# A minibinder for a Paenibacillus Rho termination factor N-terminal domain-containing protein

The starting design is an 82-residue minibinder that lays its first strand alongside a strand of its target, a Rho termination factor N-terminal domain-containing protein from Paenibacillus. All structures and effects on binding described here are computed, not measured.

Target sequence: MAKYTVVSPVLQGGVIFTSGEIELDDNQAERLLELGVIEGEIPEEEKDLEDMSATELKSYAKKNEIDLGGATKKEDVLNAILEAEANKGKEDGE

Starting design: SAPMRAMRIRAEITRMLTAFARRIVKKHGETDFFAVLKGLTVIFYLSVDPDQRELERDVRDFVELLRRRFPSADVRLYVKRN

In silico complex, binder last:
């Protein structure tokens, strides 16, 4: 479940949303985003980073504000992400 | 004008959807369906269990009511039976 911004009327569970935020599961959100009646991003499914393509890893890094240092190949991008996430884990511990 | 007419139709459909939503909650309680209105397209997604035939009938009746009242609207219904 995630929150999305309503930009066209949506009826869900007996309530009509004409504006504001609506909580939707990923399947509901996918359909409504394609229709353009809500705005937002579906949370990415949990996926081992090693299973992602280079393109997916670059998207992940951009989304998570990870500096790739010019890395372009999959292995280099993956290593940069793993190092950054290890450091983030230490900071989030506070 | 065509844009003004479309706006009035969308407003009326929105009012009818709101009233329908209230009736459904009152009669059936919490249900697993949703609908969207974009432009003059109204799409209903309905997931029903085997004991929810009356809910499905009520949604289908409302879809038919919208189709009759707003011939310029494109009203669609997708039903998943569990």
């Amino acid at each position: 479940m995630a929150k999305y911004t309503v930009v066209s009327p949506v009826l869900q569970g007996g309530v009509i949303f004409t504006s504001g935020e609506i909580e939707l599961d990923d399947n509901q959100a996918e359909r409504l985003l394609e229709l353009g009646v809500i705005e937002g991003e579906i949370p990415e499914e949990e996926k081992d980073l090693e299973d992602m393509s280079a393109t997916e890893l670059k998207s992940y890094a951009k989304k998570n504000e990870i500096d790739l240092g010019g890395a372009t190949k999959k292995e280099d991008v993956l290593n940069a992400i793993l190092e950054a996430e290890a450091n983030k884990g230490k900071e989030d511990g506070e | 004008s065509a844009p003004m007419r479309a706006m009035r139709i969308r407003a009326e459909i929105t009012r009818m959807l709101t009233a329908f939503a209230r009736r459904i909650v009152k009669k059936h309680g919490e249900t697993d369906f949703f609908a969207v209105l974009k432009g003059l397209t109204v799409i209903f997604y309905l997931s029903v269990d085997p004991d929810q035939r009356e809910l499905e009938r009520d949604v289908r009746d409302f879809v038919e009511l919208l189709r009759r009242r707003f011939p310029s609207a494109d009203v669609r219904l997708y039903v998943k039976r569990n």

The binder's Ala35 and Leu37 form backbone hydrogen bonds with the target's Leu11 and Pro9, respectively. The binder's first helix covers target Leu11, Gly14 and Ile16, while side chains from its first two strands meet a target helix bearing Arg31, Leu32 and Leu35. Each mutant is made from, and compared with, the best design so far, called the parent sequence.

## The paired strands and their surroundings

Assume A21G and F34I are introduced together. Is binding predicted to drop?

No, it is predicted to rise sharply. In the binder's helix, Ala21 rests on target Leu11 and Gly14, which glycine hardly reaches. On the first strand, Ile34 keeps phenylalanine's contacts with target Gln12 and Leu32 but trades Arg31 for Gln28. Binder Ala35 now leans on target Leu11, while binder Leu17 leaves Leu11 and Ile16. Smaller side chains may let the strands settle together, though neither edit can be credited alone. Both enter the parent sequence.

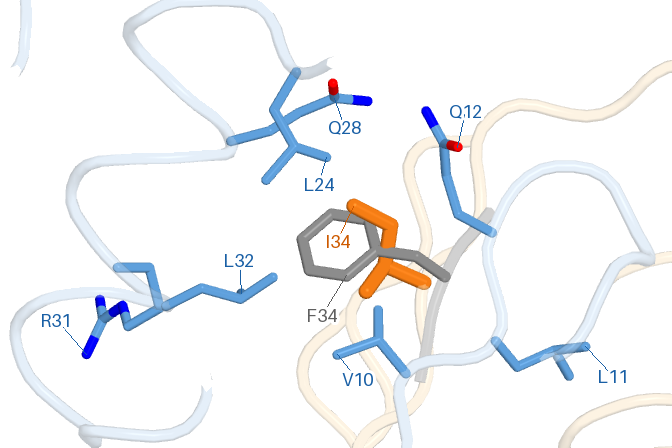
The F34I edit, with the old side chain in gray, the new one in orange and target residues, including Gln12, Gln28, Arg31 and Leu32, in blue. Dashes in these pictures mark polar contacts in a single prediction; some don't hold up in repeat predictions, and the text doesn't count them.

If we swap in A35D, does the binder hold the target any differently?

Yes, it is predicted to lose much of its hold. Binder Ala35 hydrogen-bonds to the backbone of target Leu11 and also nestles against that residue. The mutant cannot be placed reliably on the target, plausibly because burying a charge beside leucine is costly.

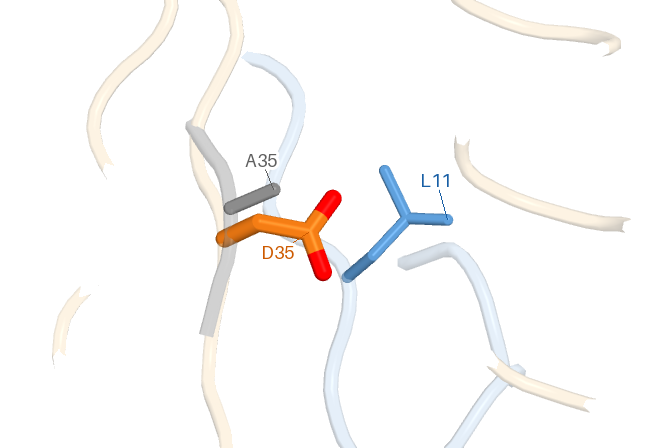
The A35D edit beside target Leu11.

Is a mutant carrying K38S and Y45M worse at binding than the parent sequence?

Yes, it is predicted to be far worse. Binder Lys38 hydrogen-bonds to the backbone of target Leu35 and lies against Val37, while binder Tyr45 covers target Arg31 and Leu35. No dependable bound arrangement emerges for the mutant. Serine lacks lysine's reach and methionine lacks a ring, so either edit or both could be responsible.

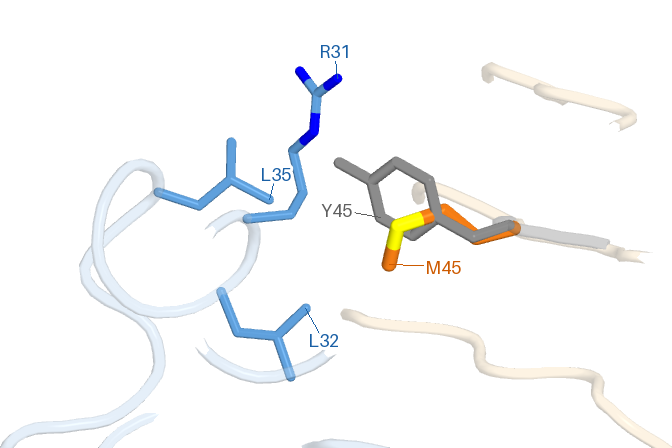
The Y45M edit, laid onto the parent sequence's pose, with target Arg31, Leu32 and Leu35.

Before L37R goes on an order sheet, does it hurt binding?

No, it is predicted to be essentially neutral. Like leucine, binder Arg37 touches target Pro9 and hydrogen-bonds to its backbone, and binder Thr14 now meets that proline too. Arginine's hydrocarbon stem probably stands in for leucine. The parent sequence keeps Leu37.

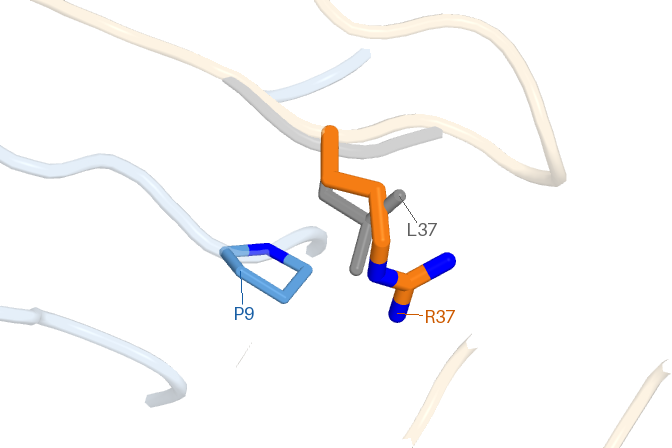
The L37R edit next to target Pro9.

## Around the target's helix

Which word fits the predicted binding of Y45W: stronger or weaker?

Stronger. On the binder's second strand, Tyr45 contacts target Arg31 and Leu35, and tryptophan keeps both while adding Leu32. Its broader double ring likely buries more of the helix's nonpolar face. Y45W is carried forward.

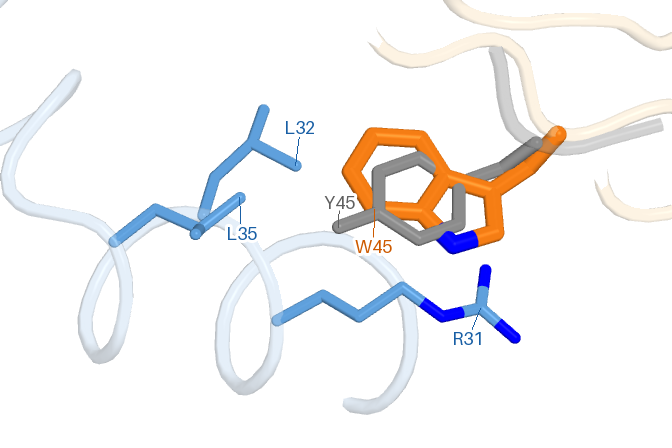
The Y45W edit with target Arg31, Leu32 and Leu35.

Suppose V36L is introduced. Is binding predicted to fall?

Yes, steeply. Binder Val36 sits among target Val10, Leu32 and Val37, where the target's strand and helix meet. Leucine retains only Val37. Both side chains are hydrophobic, so shape is the likely issue: leucine is longer and branches farther from the backbone. Valine stays.

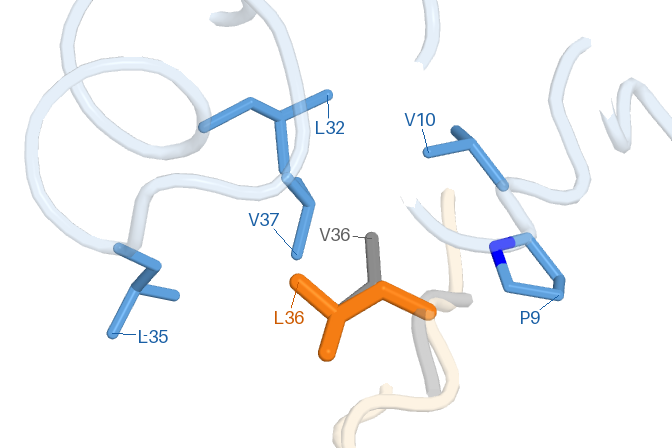
The V36L edit among target Pro9, Val10, Leu32, Leu35 and Val37.

With K38M swapped in, does the binder's grip change?

Yes, the predicted grip loosens. Binder Met38 touches target Leu35 and Val37 but cannot make lysine's hydrogen bond to the Leu35 backbone. Binder Ile34 and Ile43 also part from target Leu32 and Leu35, respectively, although binder Leu17 regains target Ile16. Nonpolar contact seems a poor substitute for that bond, and lysine is kept.

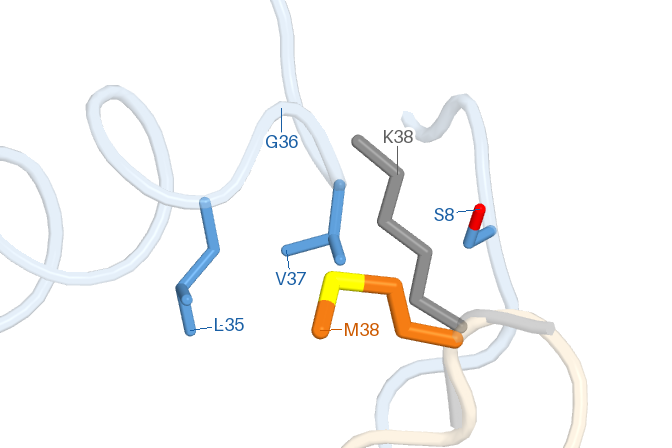
The K38M edit with target Ser8, Leu35, Gly36 and Val37.

Does the V36G mutant bind less well than the parent sequence?

Yes, its computed binding is worse. Glycine only grazes target Val10, Leu32 and Val37, probably leaving valine's space empty. Among other shifts, binder Leu37 gains a backbone hydrogen bond to target Ser8, but binder Lys38 loses its bond to target Leu35, and binder Asp32 approaches the similarly charged target Asp25. The edit is not kept.

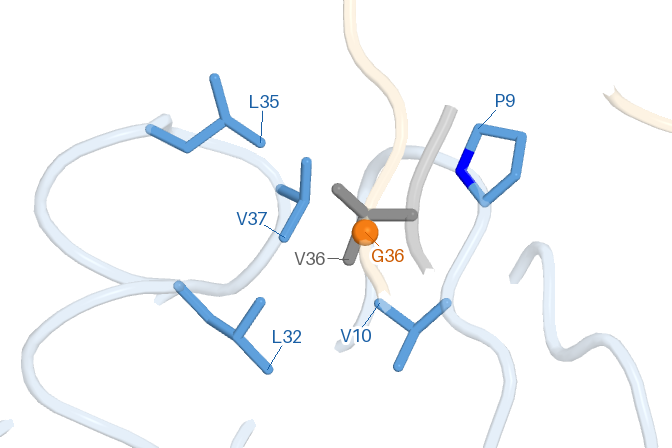
The V36G edit with target Pro9, Val10, Leu32, Leu35 and Val37.

## Both faces of the paired strands

If A35Y were up for ordering, should we expect it to hurt binding?

Yes, binding is predicted to suffer greatly. Binder Ala35 fits against target Leu11 in the middle of the strand pairing, and with tyrosine there is no trustworthy placement on the target. Since aspartate fares similarly, the site may have room for only a small side chain.

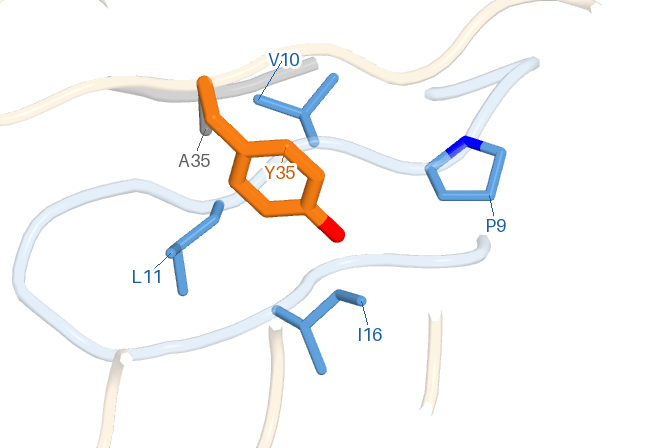
The A35Y edit near target Pro9, Val10, Leu11 and Ile16.

Stronger or weaker: how is binding predicted to change with T14L and W45L together?

Weaker. In the binder's helix, Leu14 makes contacts with target Pro9 and Ile16, which threonine only skims. Binder Leu45, however, keeps just target Arg31, giving up Leu32 and Leu35, and binder Leu37 no longer nestles against target Pro9. Losing the broad ring may outweigh any gain at position 14, but the two effects cannot be separated. Neither edit is kept.

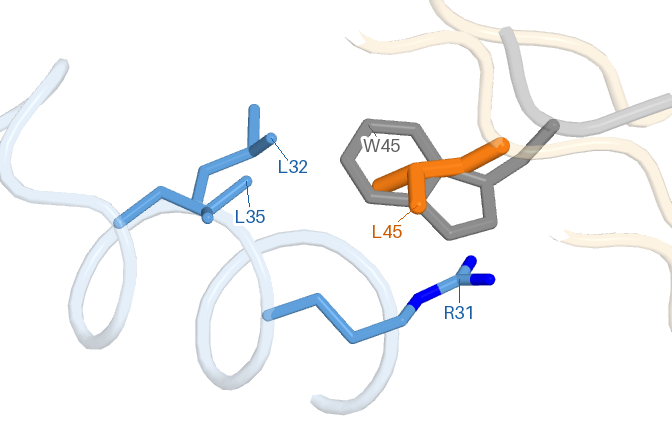
The W45L edit facing target Arg31, Leu32 and Leu35.

## The binder's first helix

Assume T18G is made in the binder. Is binding predicted to drop?

No, it is predicted to rise. Binder Thr18 rests on target Ile16, which glycine scarcely touches. Instead, binder Thr14 meets target Pro9 and binder Leu17 meets Ile16, although binder Ile34 loses target Leu32. Removing the side chain may let neighbouring parts of the helix sit closer. T18G joins the parent sequence.

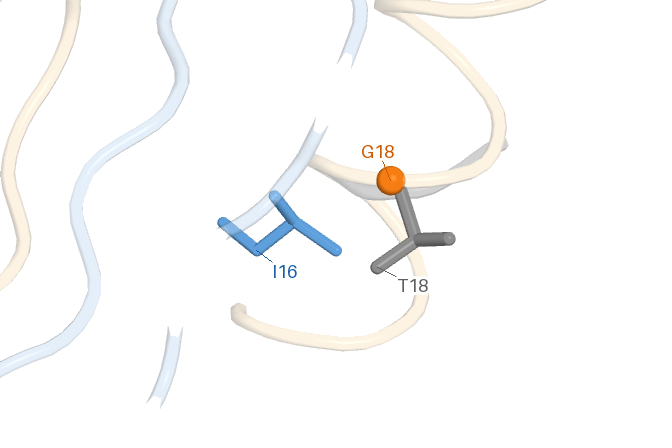
The binder's T18G edit beside target Ile16.

If T14D is swapped in, does the binder hold on any differently?

Yes, its modelled hold is much weaker. Binder Thr14 lies against target Pro9 and Ile16, whereas aspartate makes only glancing contact with them. A carboxylate favors water and probably suits this nonpolar patch poorly. Threonine remains.

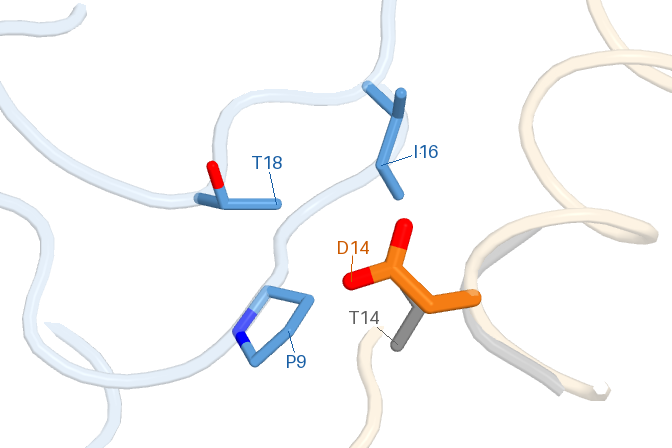
The T14D edit with target Pro9, Ile16 and Thr18.

Is G21N a poorer binder than the parent sequence?

Yes, it is predicted to be far poorer. Binder Gly21 just brushes target Leu11 and Gly14, and the asparagine mutant has no convincing bound position. The helix may pass too close to the target here to admit a larger, polar side chain.

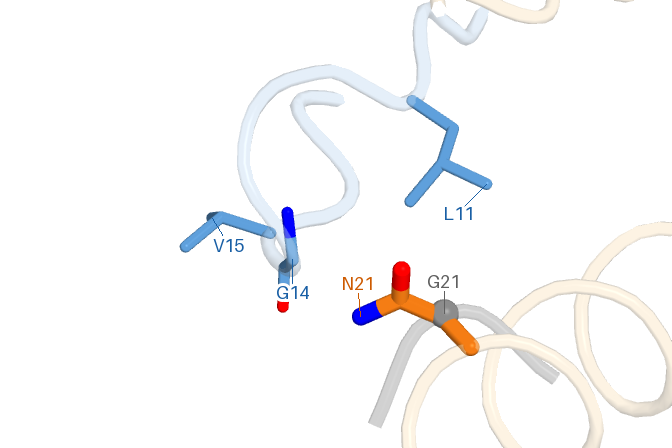
The G21N edit near target Leu11, Gly14 and Val15.

## The binder's helix and strands together

Before L37Y is ordered, is it expected to harm binding?

Yes, predicted binding suffers badly. Binder Tyr37 keeps both the backbone hydrogen bond and the contact that leucine has with target Pro9, so the contacts do not explain the loss. Given that flexible arginine is tolerated, a rigid ring may be the difficulty.

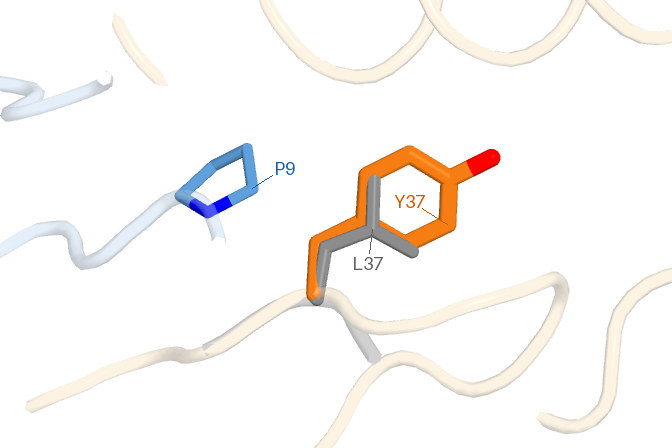
The L37Y edit beside target Pro9.

Which describes the computed binding of L17E: stronger or weaker?

Weaker. Binder Leu17 reaches from the helix to target Ile16, while glutamate hardly engages it or nearby Leu11. Binder Ile34 recovers target Leu32, but apparently that does not offset exchanging a hydrophobic contact for a charge. Leucine stays.

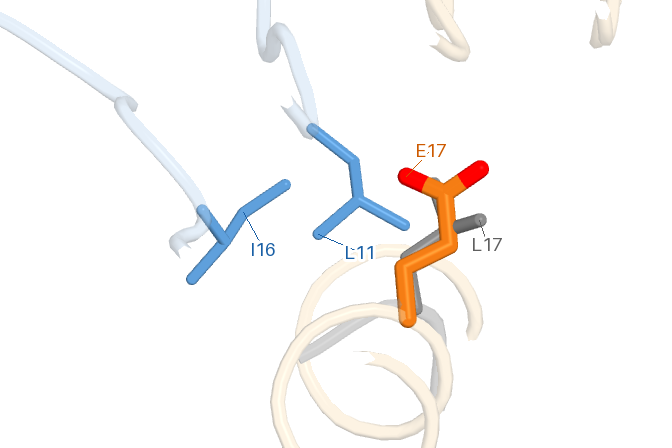
The L17E edit with target Leu11 and Ile16.

Suppose G18D and L37F arrive together. Is binding predicted to decline?

Yes, by a wide margin. Binder Asp18 now touches target Ile16, while binder Thr14 and Leu17 lose target Pro9 and Ile16, respectively. Binder Phe37 preserves leucine's interactions with Pro9, and binder Lys38 gains target Ser8. Aspartate may prop the helix away, and phenylalanine may share tyrosine's difficulty, but neither can be singled out. Both are left behind.

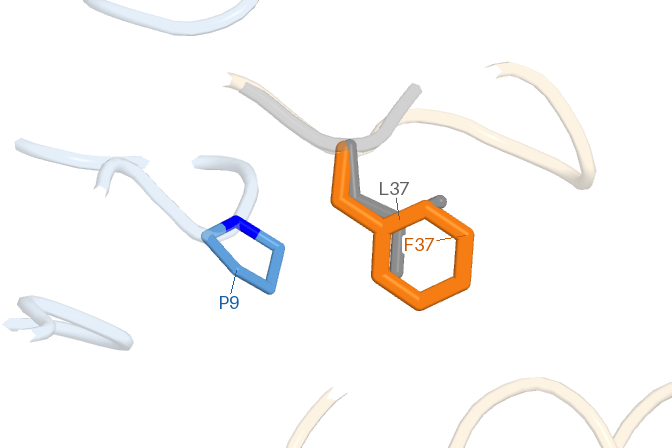
The L37F edit next to target Pro9.

If we swap in F33N and W45F, does the hold on the target change?

Not really; it is predicted to be about the same. Binder Asn33 largely gives up phenylalanine's contact with target Leu11. Binder Phe45 keeps target Arg31 and Leu35 but not Leu32. Both losses may be tolerable, or the edits may offset each other; the contacts do not settle which. The parent sequence is unchanged.

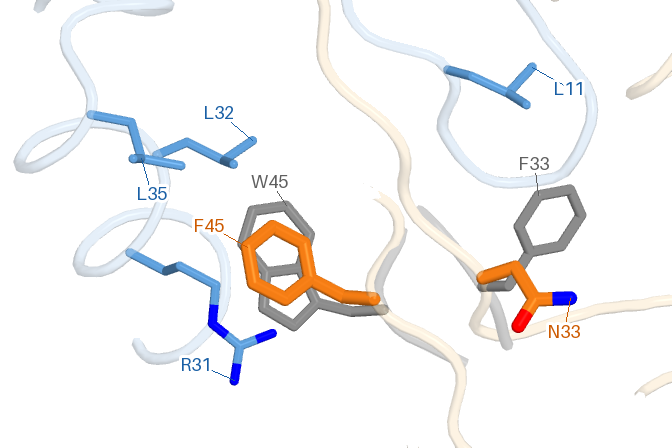
The W45F and F33N edits with target Leu11, Arg31, Leu32 and Leu35.

Is the L17Y mutant worse at binding than the parent sequence?

Yes, it is computed to be far worse. Binder Tyr17 keeps leucine's contact with target Ile16 and adds Leu11. Binder Phe33 also gains a backbone hydrogen bond with target Gly13, and binder Ile34 regains target Leu32. These gains do not account for the result, though the bulky ring or its hydroxyl may fit poorly. The edit is not kept.

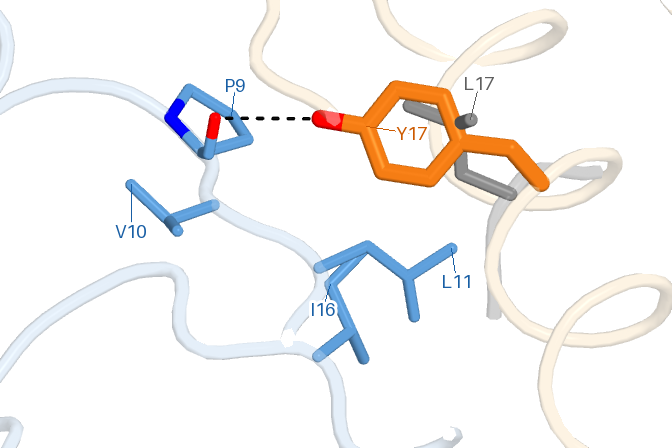
The L17Y edit among target Pro9, Val10, Leu11 and Ile16.

## The whole interface

The best design carries T18G, A21G, F34I and Y45W. It is predicted to bind far better than the start, with a confidently modelled interface.

Final design: SAPMRAMRIRAEITRMLGAFGRRIVKKHGETDFIAVLKGLTVIFWLSVDPDQRELERDVRDFVELLRRRFPSADVRLYVKRN

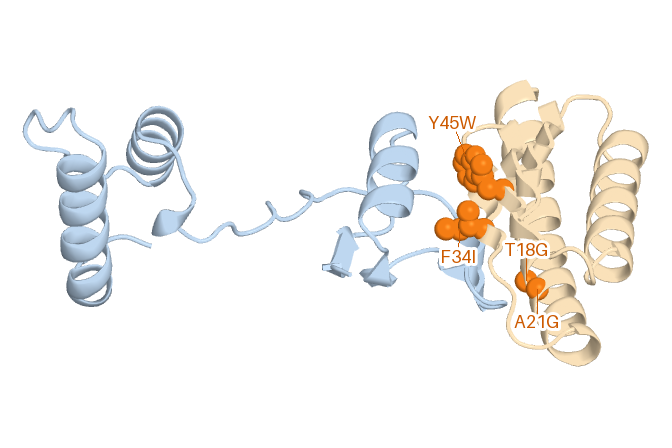
The whole final complex, with the target in pale blue, the binder in pale orange and side chains that differ from the start as orange spheres.

What does this target want from a binder?

The predictions favor a strand that pairs through binder positions 35 and 37 with the backbone of target Leu11 and Pro9. They prefer small alanine at 35, leucine or arginine at 37, and valine at 36, between the target's strand and helix.

Around that helix, they favor binder Lys38 for its hydrogen bond to target Leu35, with binder Ile43 alongside and a broad aromatic ring at 45. Tryptophan outperforms tyrosine there, and phenylalanine keeps level with tryptophan when accompanied by F33N.

In the binder's helix, they favor threonine at 14 and leucine at 17 against the target's Pro9 and Ile16 patch, with glycine at 18. Binder Gly21 and Ile34 are favored as a pair.

The predictions argue against negative charge at binder positions 14, 17 and 35, tyrosine at 17, 35 and 37, asparagine at 21, methionine at 38, and either leucine or glycine at 36. A close fit appears to matter more than added contacts alone.